The target is an anti-sigma factor antagonist from an Armatimonadota bacterium: MAEAWRVSRLQIEVKYQDNIPIIAASGECDLITSRKLKETIDNLIATGHCKIIFDFTNMTYIDSSGFRTLLDAKKKTSLKGGDIVLVSPSSPVERVYKLLHLDELIVRTDEVESAVQKLETLSCS

The starting binder is a nanobody of 115 residues: QVQLQESGGGLVQPGGSLRLSCAASGSLASMLKTGWYRQPPGKQREWVATIISGGYIFYADSVKGRFAISRDNAKNTVYLQMNDLKPEDTAVYYCNAPSDDESSWGQGTQVTVSS

Modelled complex:
């Protein structure tokens, strides 16, 4: 328990399915912690990925700052002919996603396989 | 609290053009996104176009190539240039700038496309 101060409030694991990165994030994504998410996204794009899945099943909090990071990812991937997909958002994520009307801009699926299928139709340049 | 006011609607012939304005009482540049929506007669409100912070733009498929959204940060105003207007573009047009606490809507401006 003495370690709680030193552990980031946002934990990130990167997995792959069909060579598409899946960012599995848990905890709280706000103005401060979204920096870690941004760094993860930027590293994936710099290494040539243009299709990114966000698994927010275990996200306990997100605000507009957190979603700004996802919209920036959508812009960067779209410029290369790719896209992002939000998978299995937790209730707190779903609430903010709807409040900010992000269904207009960010594709959402219930399962990773559906996200992979949507992204596989894209041709990255 | 940001307040929004749409203007620029009117009656226009098919093939014509209109420019809508959405004036804000506060900074639109600091908002995550600002967008245009429309509600055709007897239908649900539908998304038209969005400009996000940083200036990147997205359009609904039905308006791509005909409509252009833009933002003037100095005037705190978002515009919708509508070209090649069709009868199905007839609707009340609204702008919206959502936030974590609330979603700000304008009162709407009527666009009617009729012979």
């Amino acid at each position: 328990m003495a370690e709680a101060w030193r552990v980031s409030r946002l934990q990130i694991e990167v997995k792959y399915q069909d060579n598409i990165p899946i960012i599995a994030a848990s905890g709280e994504c706000d103005l401060i912690t979204s920096r870690k998410l941004k760094e993860t996204i930027d590293n994936l794009i710099a290494t040539g990925h243009c299709k990114i899945i966000f698994d927010f099943t275990n996200m306990t909090y997100i605000d507009s700052s957190g979603f700004r990071t996802l919209l920036d990812a959508k812009k960067k991937t779209s410029l290369k002919g790719g896209d992002i997909v939000l998978v299995s958002p937790s209730s707190p994520v779903e609430r903010v996603y709807k409040l900010l009307h992000l269904d207009e801009l960010i594709v959402r699926t219930d399962e990773v396989e559906s996200a992979v299928q949507k992204l596989e139709t894209l041709s990255c340049s | 609290q940001v307040q929004l006011q749409e203007s620029g609607g009117g009656l226009v012939q098919p093939g014509g053009s209109l420019r809508l304005s959405c004036a804000a009482s506060g900074s639109l540049a600091s908002m995550l996104k600002t967008g245009w929506y429309r509600q055709p007669p007897g239908k649900q409100r539908e998304w038209v176009a969005t400009i996000i912070s940083g200036g990147y733009i997205f359009y609904a498929d039905s308006v791509k190539g005909r409509f252009a959204i833009s933002r003037d940060n100095a005037k705190n105003t978002v515009y919708l240039q509508m070209n090649d207007l069709k009868p199905e573009d007839t609707a009340v047009y609204y702008c919206n700038a959502p936030s974590d606490d609330e979603s700000s809507w304008g009162q709407g401006t009527q666009v009617t496309v009729s012979s």

The site combines helices and loops. On the target, hydrophobic Leu71, Leu100, Leu102 and Leu105 lie among polar and charged residues such as Ser64, Arg68, Lys75 and Glu104. The nanobody meets them with its three binding loops, CDR1 to CDR3, and part of its framework. Numbering runs sequentially along each chain, not by an antibody scheme. All structures and binding effects here are computed, not measured.

## Three changes in CDR1

What happens when the binder takes Ser30 to Asn, Leu32 to Ile and Lys33 to Gln? The mutant is predicted to bind much more weakly than the start.

Gln33 keeps lysine's hydrogen bond to the target's Leu100 backbone, but loses the salt bridge to Glu104 and the contacts with His101 and Leu102. The binder's Tyr37 and Trp47 also stop hydrogen bonding to that glutamate. Ile32 trades target Arg68 and Leu71 for Phe67, and Asn30 makes no lasting contact. The lost charge is a plausible cause, though it is not isolated here.

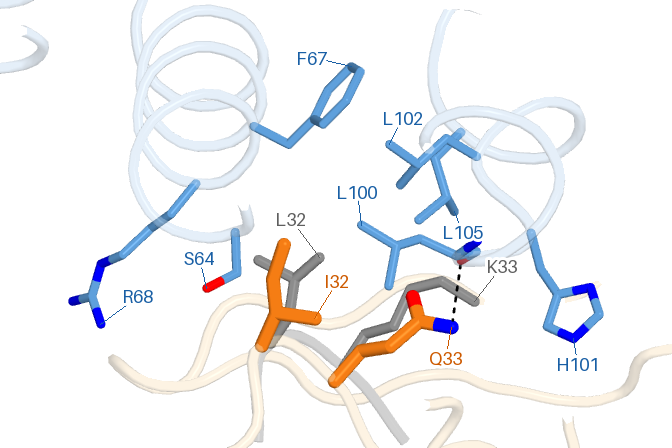
Leu32 to Ile and Lys33 to Gln, with old side chains in gray, new ones in orange, and target residues including Phe67, Leu100 and His101 in blue. Each close-up shows one of several predicted models, with close polar atoms joined by dashes; the description keeps to bonds found in a majority of the models.

## Phenylalanine at 32

How does Leu32 to Phe fare alone? Predicted binding is essentially unchanged. The ring keeps leucine's contacts with target Ser64, Arg68, Leu71 and Leu100 and adds Leu102. However, binder Lys33 loses touch with Leu102, and binder Trp47 loses its hydrogen bond to target Glu104. Gains and losses may cancel, and leucine stays.

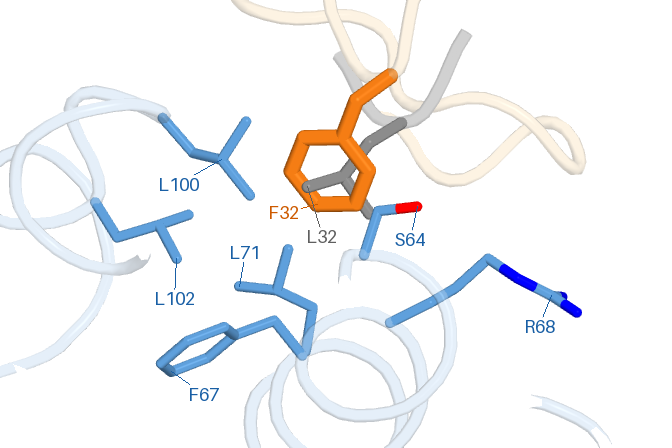
Leu32 to Phe among target Ser64, Arg68, Leu71, Leu100 and Leu102.

## Isoleucine at 33

What does Lys33 to Ile do in CDR1? Predicted affinity is far lower. Isoleucine touches target Leu71 in place of all lysine's partners, Glu104 included, and neighboring binder Leu32 leaves target Leu71 and Leu100. This rearrangement suggests that the long, positively charged lysine helps set how the nanobody sits.

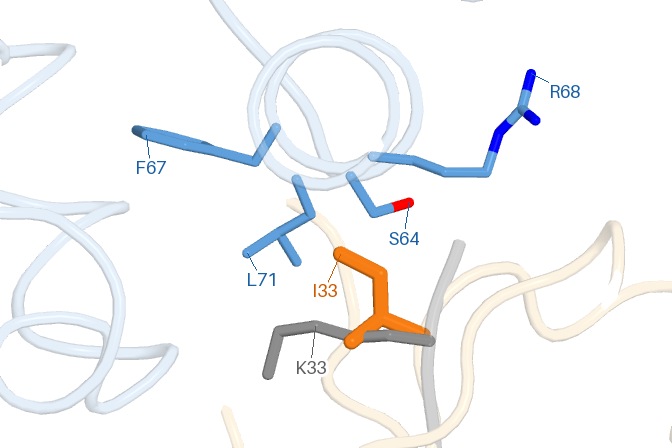
Lys33 to Ile near target Ser64, Phe67, Arg68 and Leu71, with the old binder laid onto the new pose.

## A change in each loop

What about combining Leu32 to Tyr, Tyr56 to Glu and Pro98 to Trp? This mutant is expected to be a much weaker binder. Originally, Leu32 and Pro98 both rest against target Leu100, and Tyr56 against target Lys75. The mutant cannot be placed reliably, so crowding by the two large rings is only a guess.

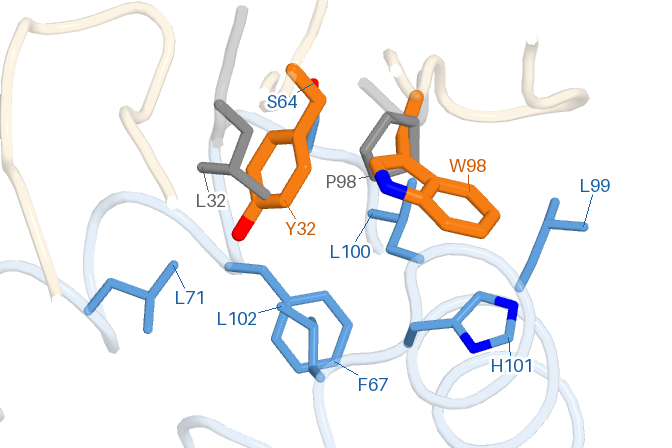
Leu32 to Tyr and Pro98 to Trp, with target Phe67, Leu71, Leu100 and His101.

## Tyrosine at 32

And Leu32 to Tyr by itself? It is predicted to impair binding severely, again leaving no trustworthy model of the complex. Since phenylalanine is tolerated, suspicion falls on the added hydroxyl, which may lack room or a hydrogen bond partner beside the target's leucines.

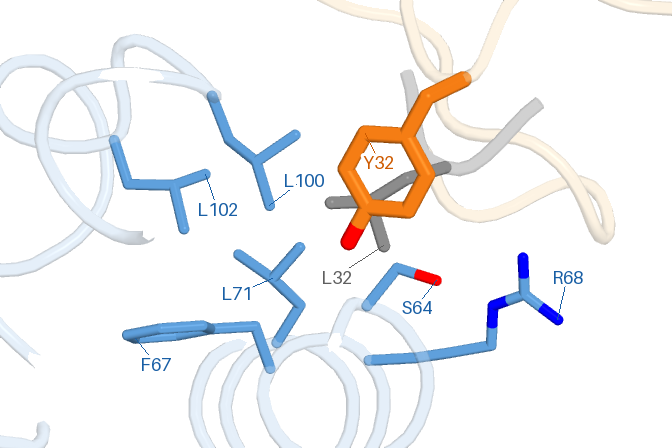
Leu32 to Tyr, with target Phe67, Leu71, Leu100 and Leu102.

## Phenylalanine at 100

What comes of Asp100 to Phe in the binder's CDR3? Predicted binding is reduced. The aspartate sits near the like charge of target Asp63, but hydrogen bonds to both the backbone and side chain of target Ser64. Phenylalanine removes the repulsion and reaches target Val96 and Leu100, yet cannot make those bonds. They seem to be worth more than the added hydrophobic contact.

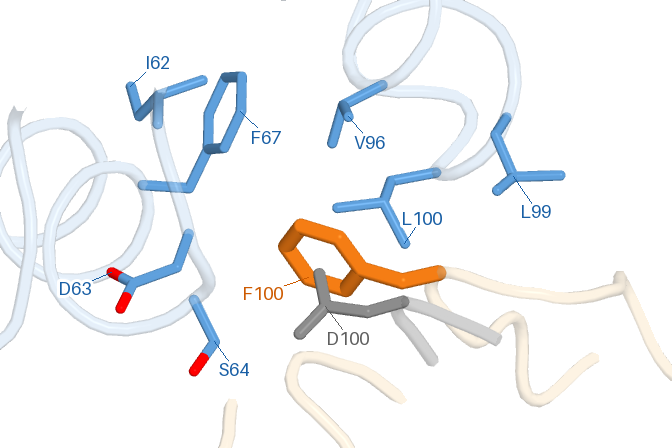
Asp100 to Phe beside target Asp63, Ser64, Val96 and Leu100.

## Isoleucine at 98

How does CDR3 respond to Pro98 to Ile? The mutant is predicted to bind more weakly. Both side chains contact target Leu100, but binder Asp100 now loses its hydrogen bond to the target's Ser64 backbone, and binder Trp47 its bond to target Glu104. The bulkier, branched residue may push the loop out of position.

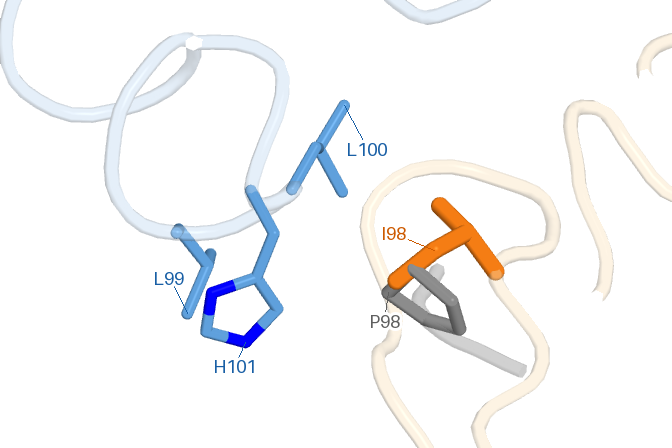
Pro98 to Ile next to target Leu99, Leu100 and His101.

## Two aspartates and a tyrosine

What follows from Gly54 to Asp and Tyr56 to Asp in CDR2, plus Asp101 to Tyr in CDR3? The mutant is predicted to bind more tightly and becomes the best design so far, with all three mutations carried forward.

Asp56 keeps the contact with target Lys75, whose positive charge may suit it. Tyr101 grazes target Leu99 where the aspartate had no stable partner, and binder Lys33 gains contact with target Leu100. Yet Asp56 and the previously uninvolved position 54 now both put negative charge near target Asp72. The contacts do not clearly explain the gain, and no single mutation can claim it.

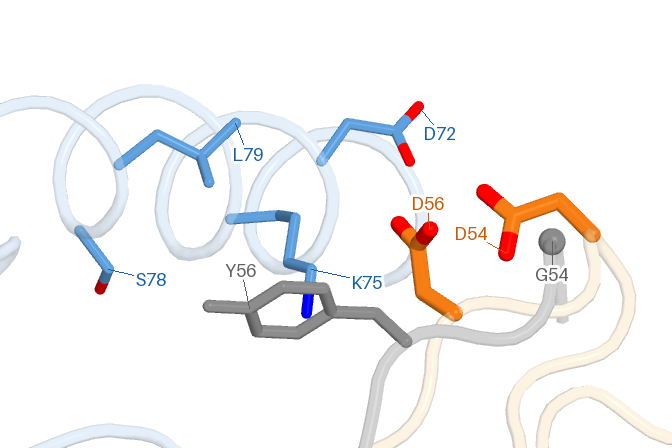
Tyr56 to Asp and Gly54 to Asp, with target Asp72, Lys75, Ser78 and Leu79.

## Three changes in CDR3

Where do Pro98 to Leu, Asp100 to Asn and Tyr101 to Phe take this new design? Predicted affinity is much lower. Beforehand, Pro98 lies against target Leu100 and His101, Asp100 bonds to target Ser64, and Tyr101 is peripheral. No dependable pose emerges afterward. Bulk at 98 would fit the isoleucine result, but the other mutations may contribute.

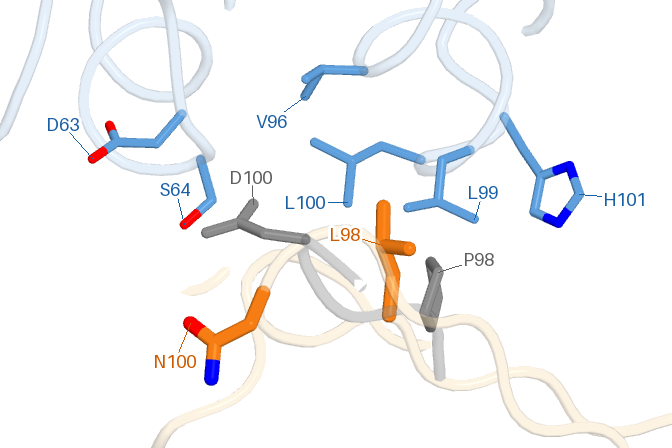
Asp100 to Asn and Pro98 to Leu, laid onto the earlier design's pose near target Asp63, Ser64 and Leu100.

## Polar residues at 32, 100 and 103

What is the effect of Leu32 to Asp, Asp100 to Ser and Ser103 to His? Predicted binding is greatly reduced, and the mutant's placement is uncertain. A charge replaces the leucine facing target Leu71 and Leu100, which is probably costly to bury. The CDR3 side chains that hydrogen bond to target Ser64 and His101 change too, so blame cannot be assigned.

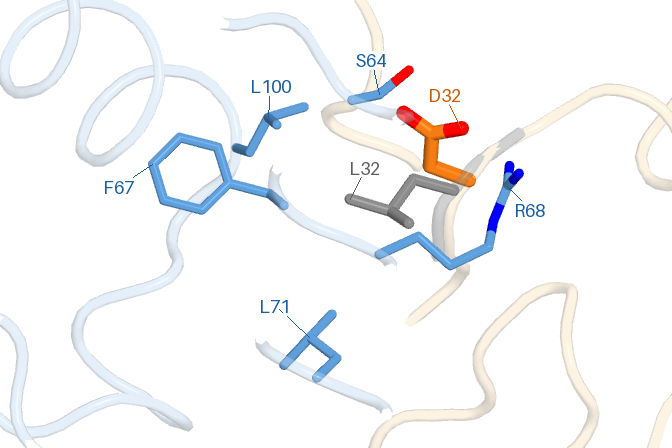
Leu32 to Asp, laid onto the earlier design's pose beside target Arg68, Leu71 and Leu100.

## Positions 96, 101 and 103

How do Asn96 to His, Tyr101 to Met and Ser103 to Thr fare in CDR3? The mutant is expected to be a weaker binder. His96 makes fuller contact with target His101 than asparagine does, but Thr103 only brushes that histidine, without serine's hydrogen bond. Met101 gives up the light touch on target Leu99, and binder Tyr37, Thr50 and Pro98 also lose contacts. Several small losses may add up.

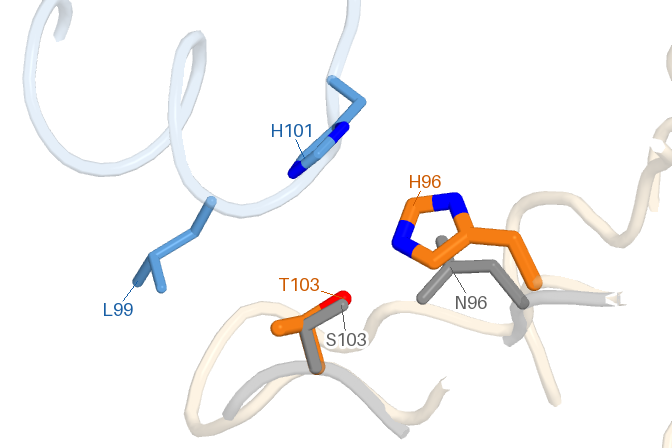
Ser103 to Thr and Asn96 to His, with target Leu99 and His101.

## Aspartate at 58

What does Phe58 to Asp do in CDR2? It is predicted to impair binding greatly, with no reliable pose to inspect. The original ring lies against target Lys74, Lys75 and Leu105. An acid might look like a match for lysines, but their long hydrocarbon stems, together with the leucine, probably call for a broad nonpolar partner here.

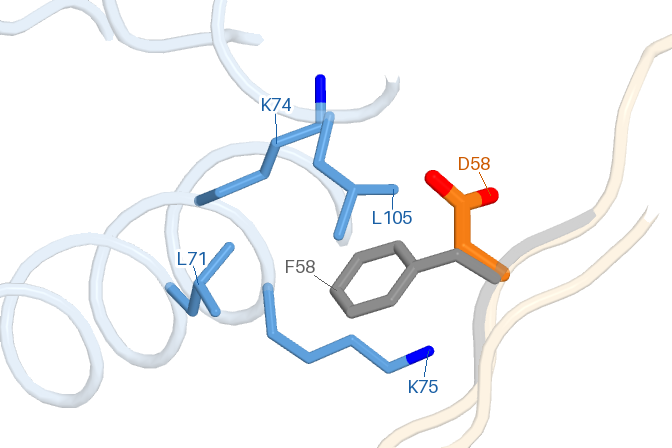
Phe58 to Asp, laid onto the earlier design's pose among target Leu71, Lys74, Lys75 and Leu105.

## Hydrophobic residues at 52, 58 and 103

What if Ile52 to Trp, Phe58 to Leu and Ser103 to Leu come together? The mutant is predicted to bind far more weakly, and its contacts cannot be read with confidence. In CDR2, Ile52 only skims target Leu71 and Leu105, which need not mean there is room for tryptophan. The mutant also lacks the Phe58 ring and the hydroxyl that bonds to target His101, so any of the three could matter.

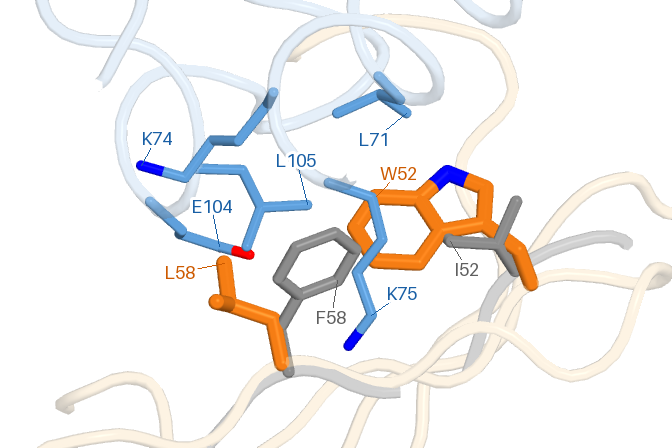
Phe58 to Leu and Ile52 to Trp, laid onto the earlier design's pose near target Leu71, Lys74 and Leu105.

## Phenylalanine at 32, revisited

Does Leu32 to Phe behave differently in the best design so far? No, predicted binding is again about unchanged. The ring adds target Leu102 to leucine's contacts, while binder Lys33 loses close contact with target Leu100 and Leu102. The two neighbors may compete for the same surface, and leucine is kept.

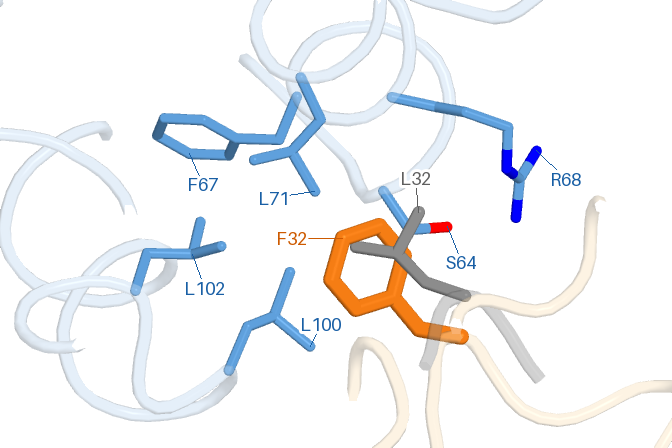
Leu32 to Phe, with target Arg68, Leu71, Leu100 and Leu102.

## Positions 32, 58 and 103

What results from Leu32 to Val, Phe58 to Leu and Ser103 to Gln? Predicted affinity is far lower, and no convincing complex is modelled. The smaller side chains may leave gaps against target Leu71 and Leu105, while glutamine may be too long to copy serine's bond to target His101. These effects cannot be separated.

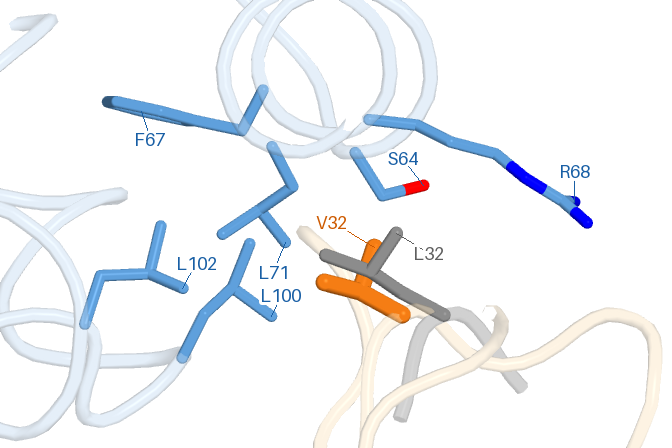
Leu32 to Val, with target Ser64, Arg68, Leu71 and Leu100.

## Aspartate at 53

How does Ser53 to Asp play out in CDR2? Predicted binding is reduced. Serine makes only glancing contact with target Arg68 in the best design so far, whereas aspartate forms a salt bridge with it, so the contacts do not explain the result. Possibly the bridge fails to repay the cost of stripping water from another charge in an already acidic loop.

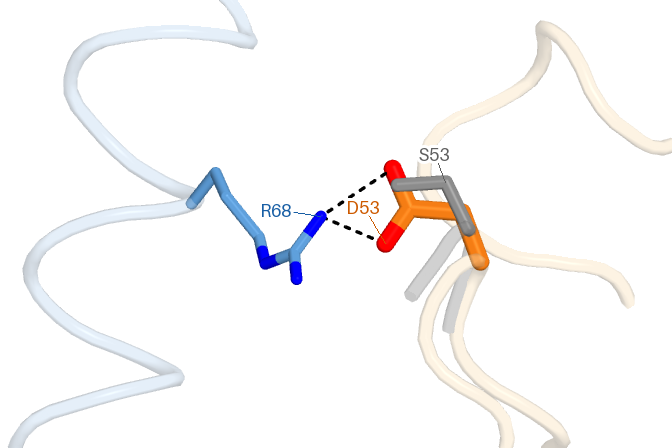
Ser53 to Asp beside target Arg68.

## Two leucines and a threonine

What about Asp56 to Leu, Phe58 to Leu and Ser103 to Thr? The mutant is expected to be a much weaker binder. Leu56 still meets target Lys75, but without an opposite charge. Leu58 keeps target Leu105 and loses both lysines, while Thr103 hydrogen bonds to the target's Leu99 backbone instead of His101. Every mutant carrying Phe58 to Leu has fared badly, though always with other mutations present.

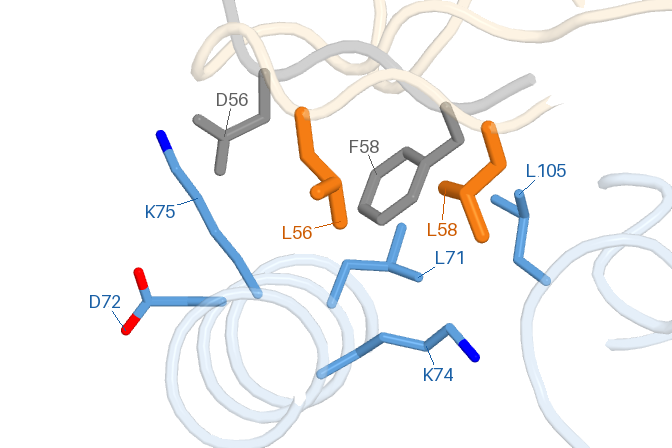
Phe58 to Leu and Asp56 to Leu, with target Asp72, Lys74, Lys75 and Leu105.

## Alanine at 98

What does Pro98 to Ala bring to CDR3? Predicted affinity is higher, and this becomes the best design so far. Alanine keeps the contact with target Leu100 and drops that with His101, while the backbone of binder Asp100 gains a hydrogen bond to target Ser64. A small residue free of proline's ring may let the loop settle more favorably.

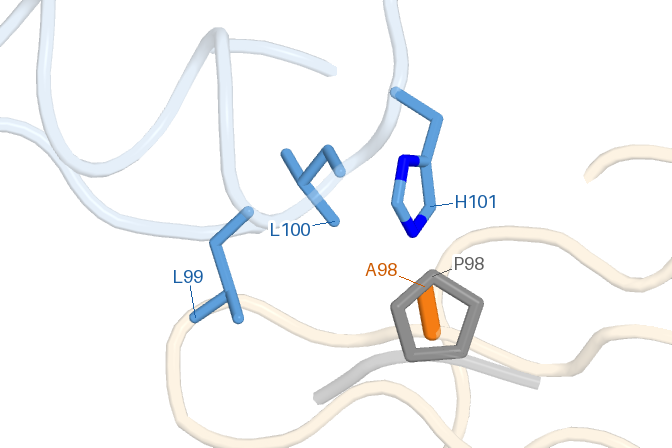
Pro98 to Ala next to target Leu99, Leu100 and His101.

## Phenylalanine at 98

How does Ala98 to Phe compare? The mutant is predicted to bind much more weakly, so alanine stays. No pose is reliable enough to show new contacts, but the ring is probably too large for the space where alanine's methyl group meets target Leu100.

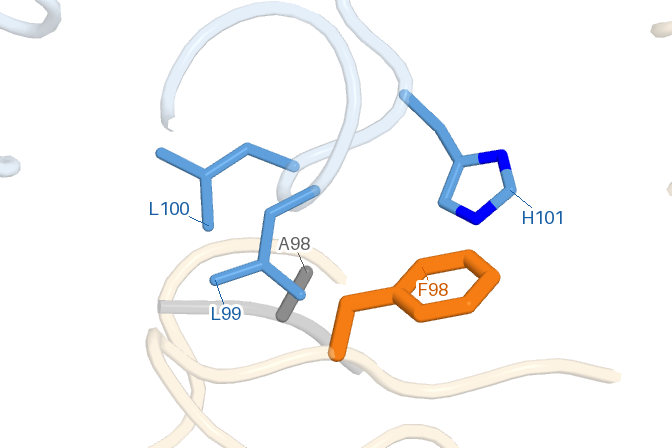
Ala98 to Phe, with target Leu99, Leu100 and His101.

## The best design and what the target wants

The best design overall carries Gly54 to Asp, Tyr56 to Asp, Pro98 to Ala and Asp101 to Tyr. It is predicted to bind much more tightly than the start, with a confidently modelled interface.

Its sequence is: QVQLQESGGGLVQPGGSLRLSCAASGSLASMLKTGWYRQPPGKQREWVATIISDGDIFYADSVKGRFAISRDNAKNTVYLQMNDLKPEDTAVYYCNAASDYESSWGQGTQVTVSS

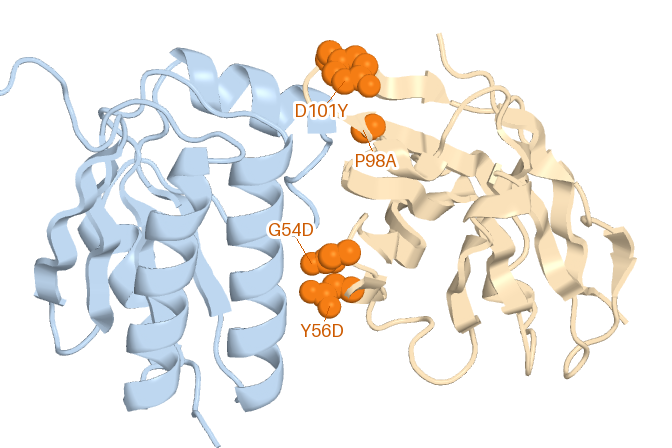
The final complex, with the target in pale blue, the binder in pale orange, and side chains that differ from the start as orange spheres.

The predictions favor hydrophobic anchors at binder positions 32 and 58. Position 32 takes leucine or phenylalanine against target Leu71 and Leu100, and position 58 does best with phenylalanine across target Lys74, Lys75 and Leu105.

They also favor specific polar links: binder Lys33 to target Glu104 and the Leu100 backbone, and binder Asp100 to target Ser64, apparently helped by a small alanine at 98. Binder Ser103, which bonds to target His101, seems worth keeping, although it is never changed alone. The binder's Asp54, Asp56 and Tyr101 are supported only as a set.

The changes to avoid in the binder are tyrosine at 32, loss of the lysine at 33, aspartate at 53 or 58, bulk at 98, and phenylalanine at 100. On this target, an added salt bridge or hydrophobic contact does not by itself raise predicted affinity, and the favored designs keep their anchors and the hydrogen bonds to target Ser64 intact.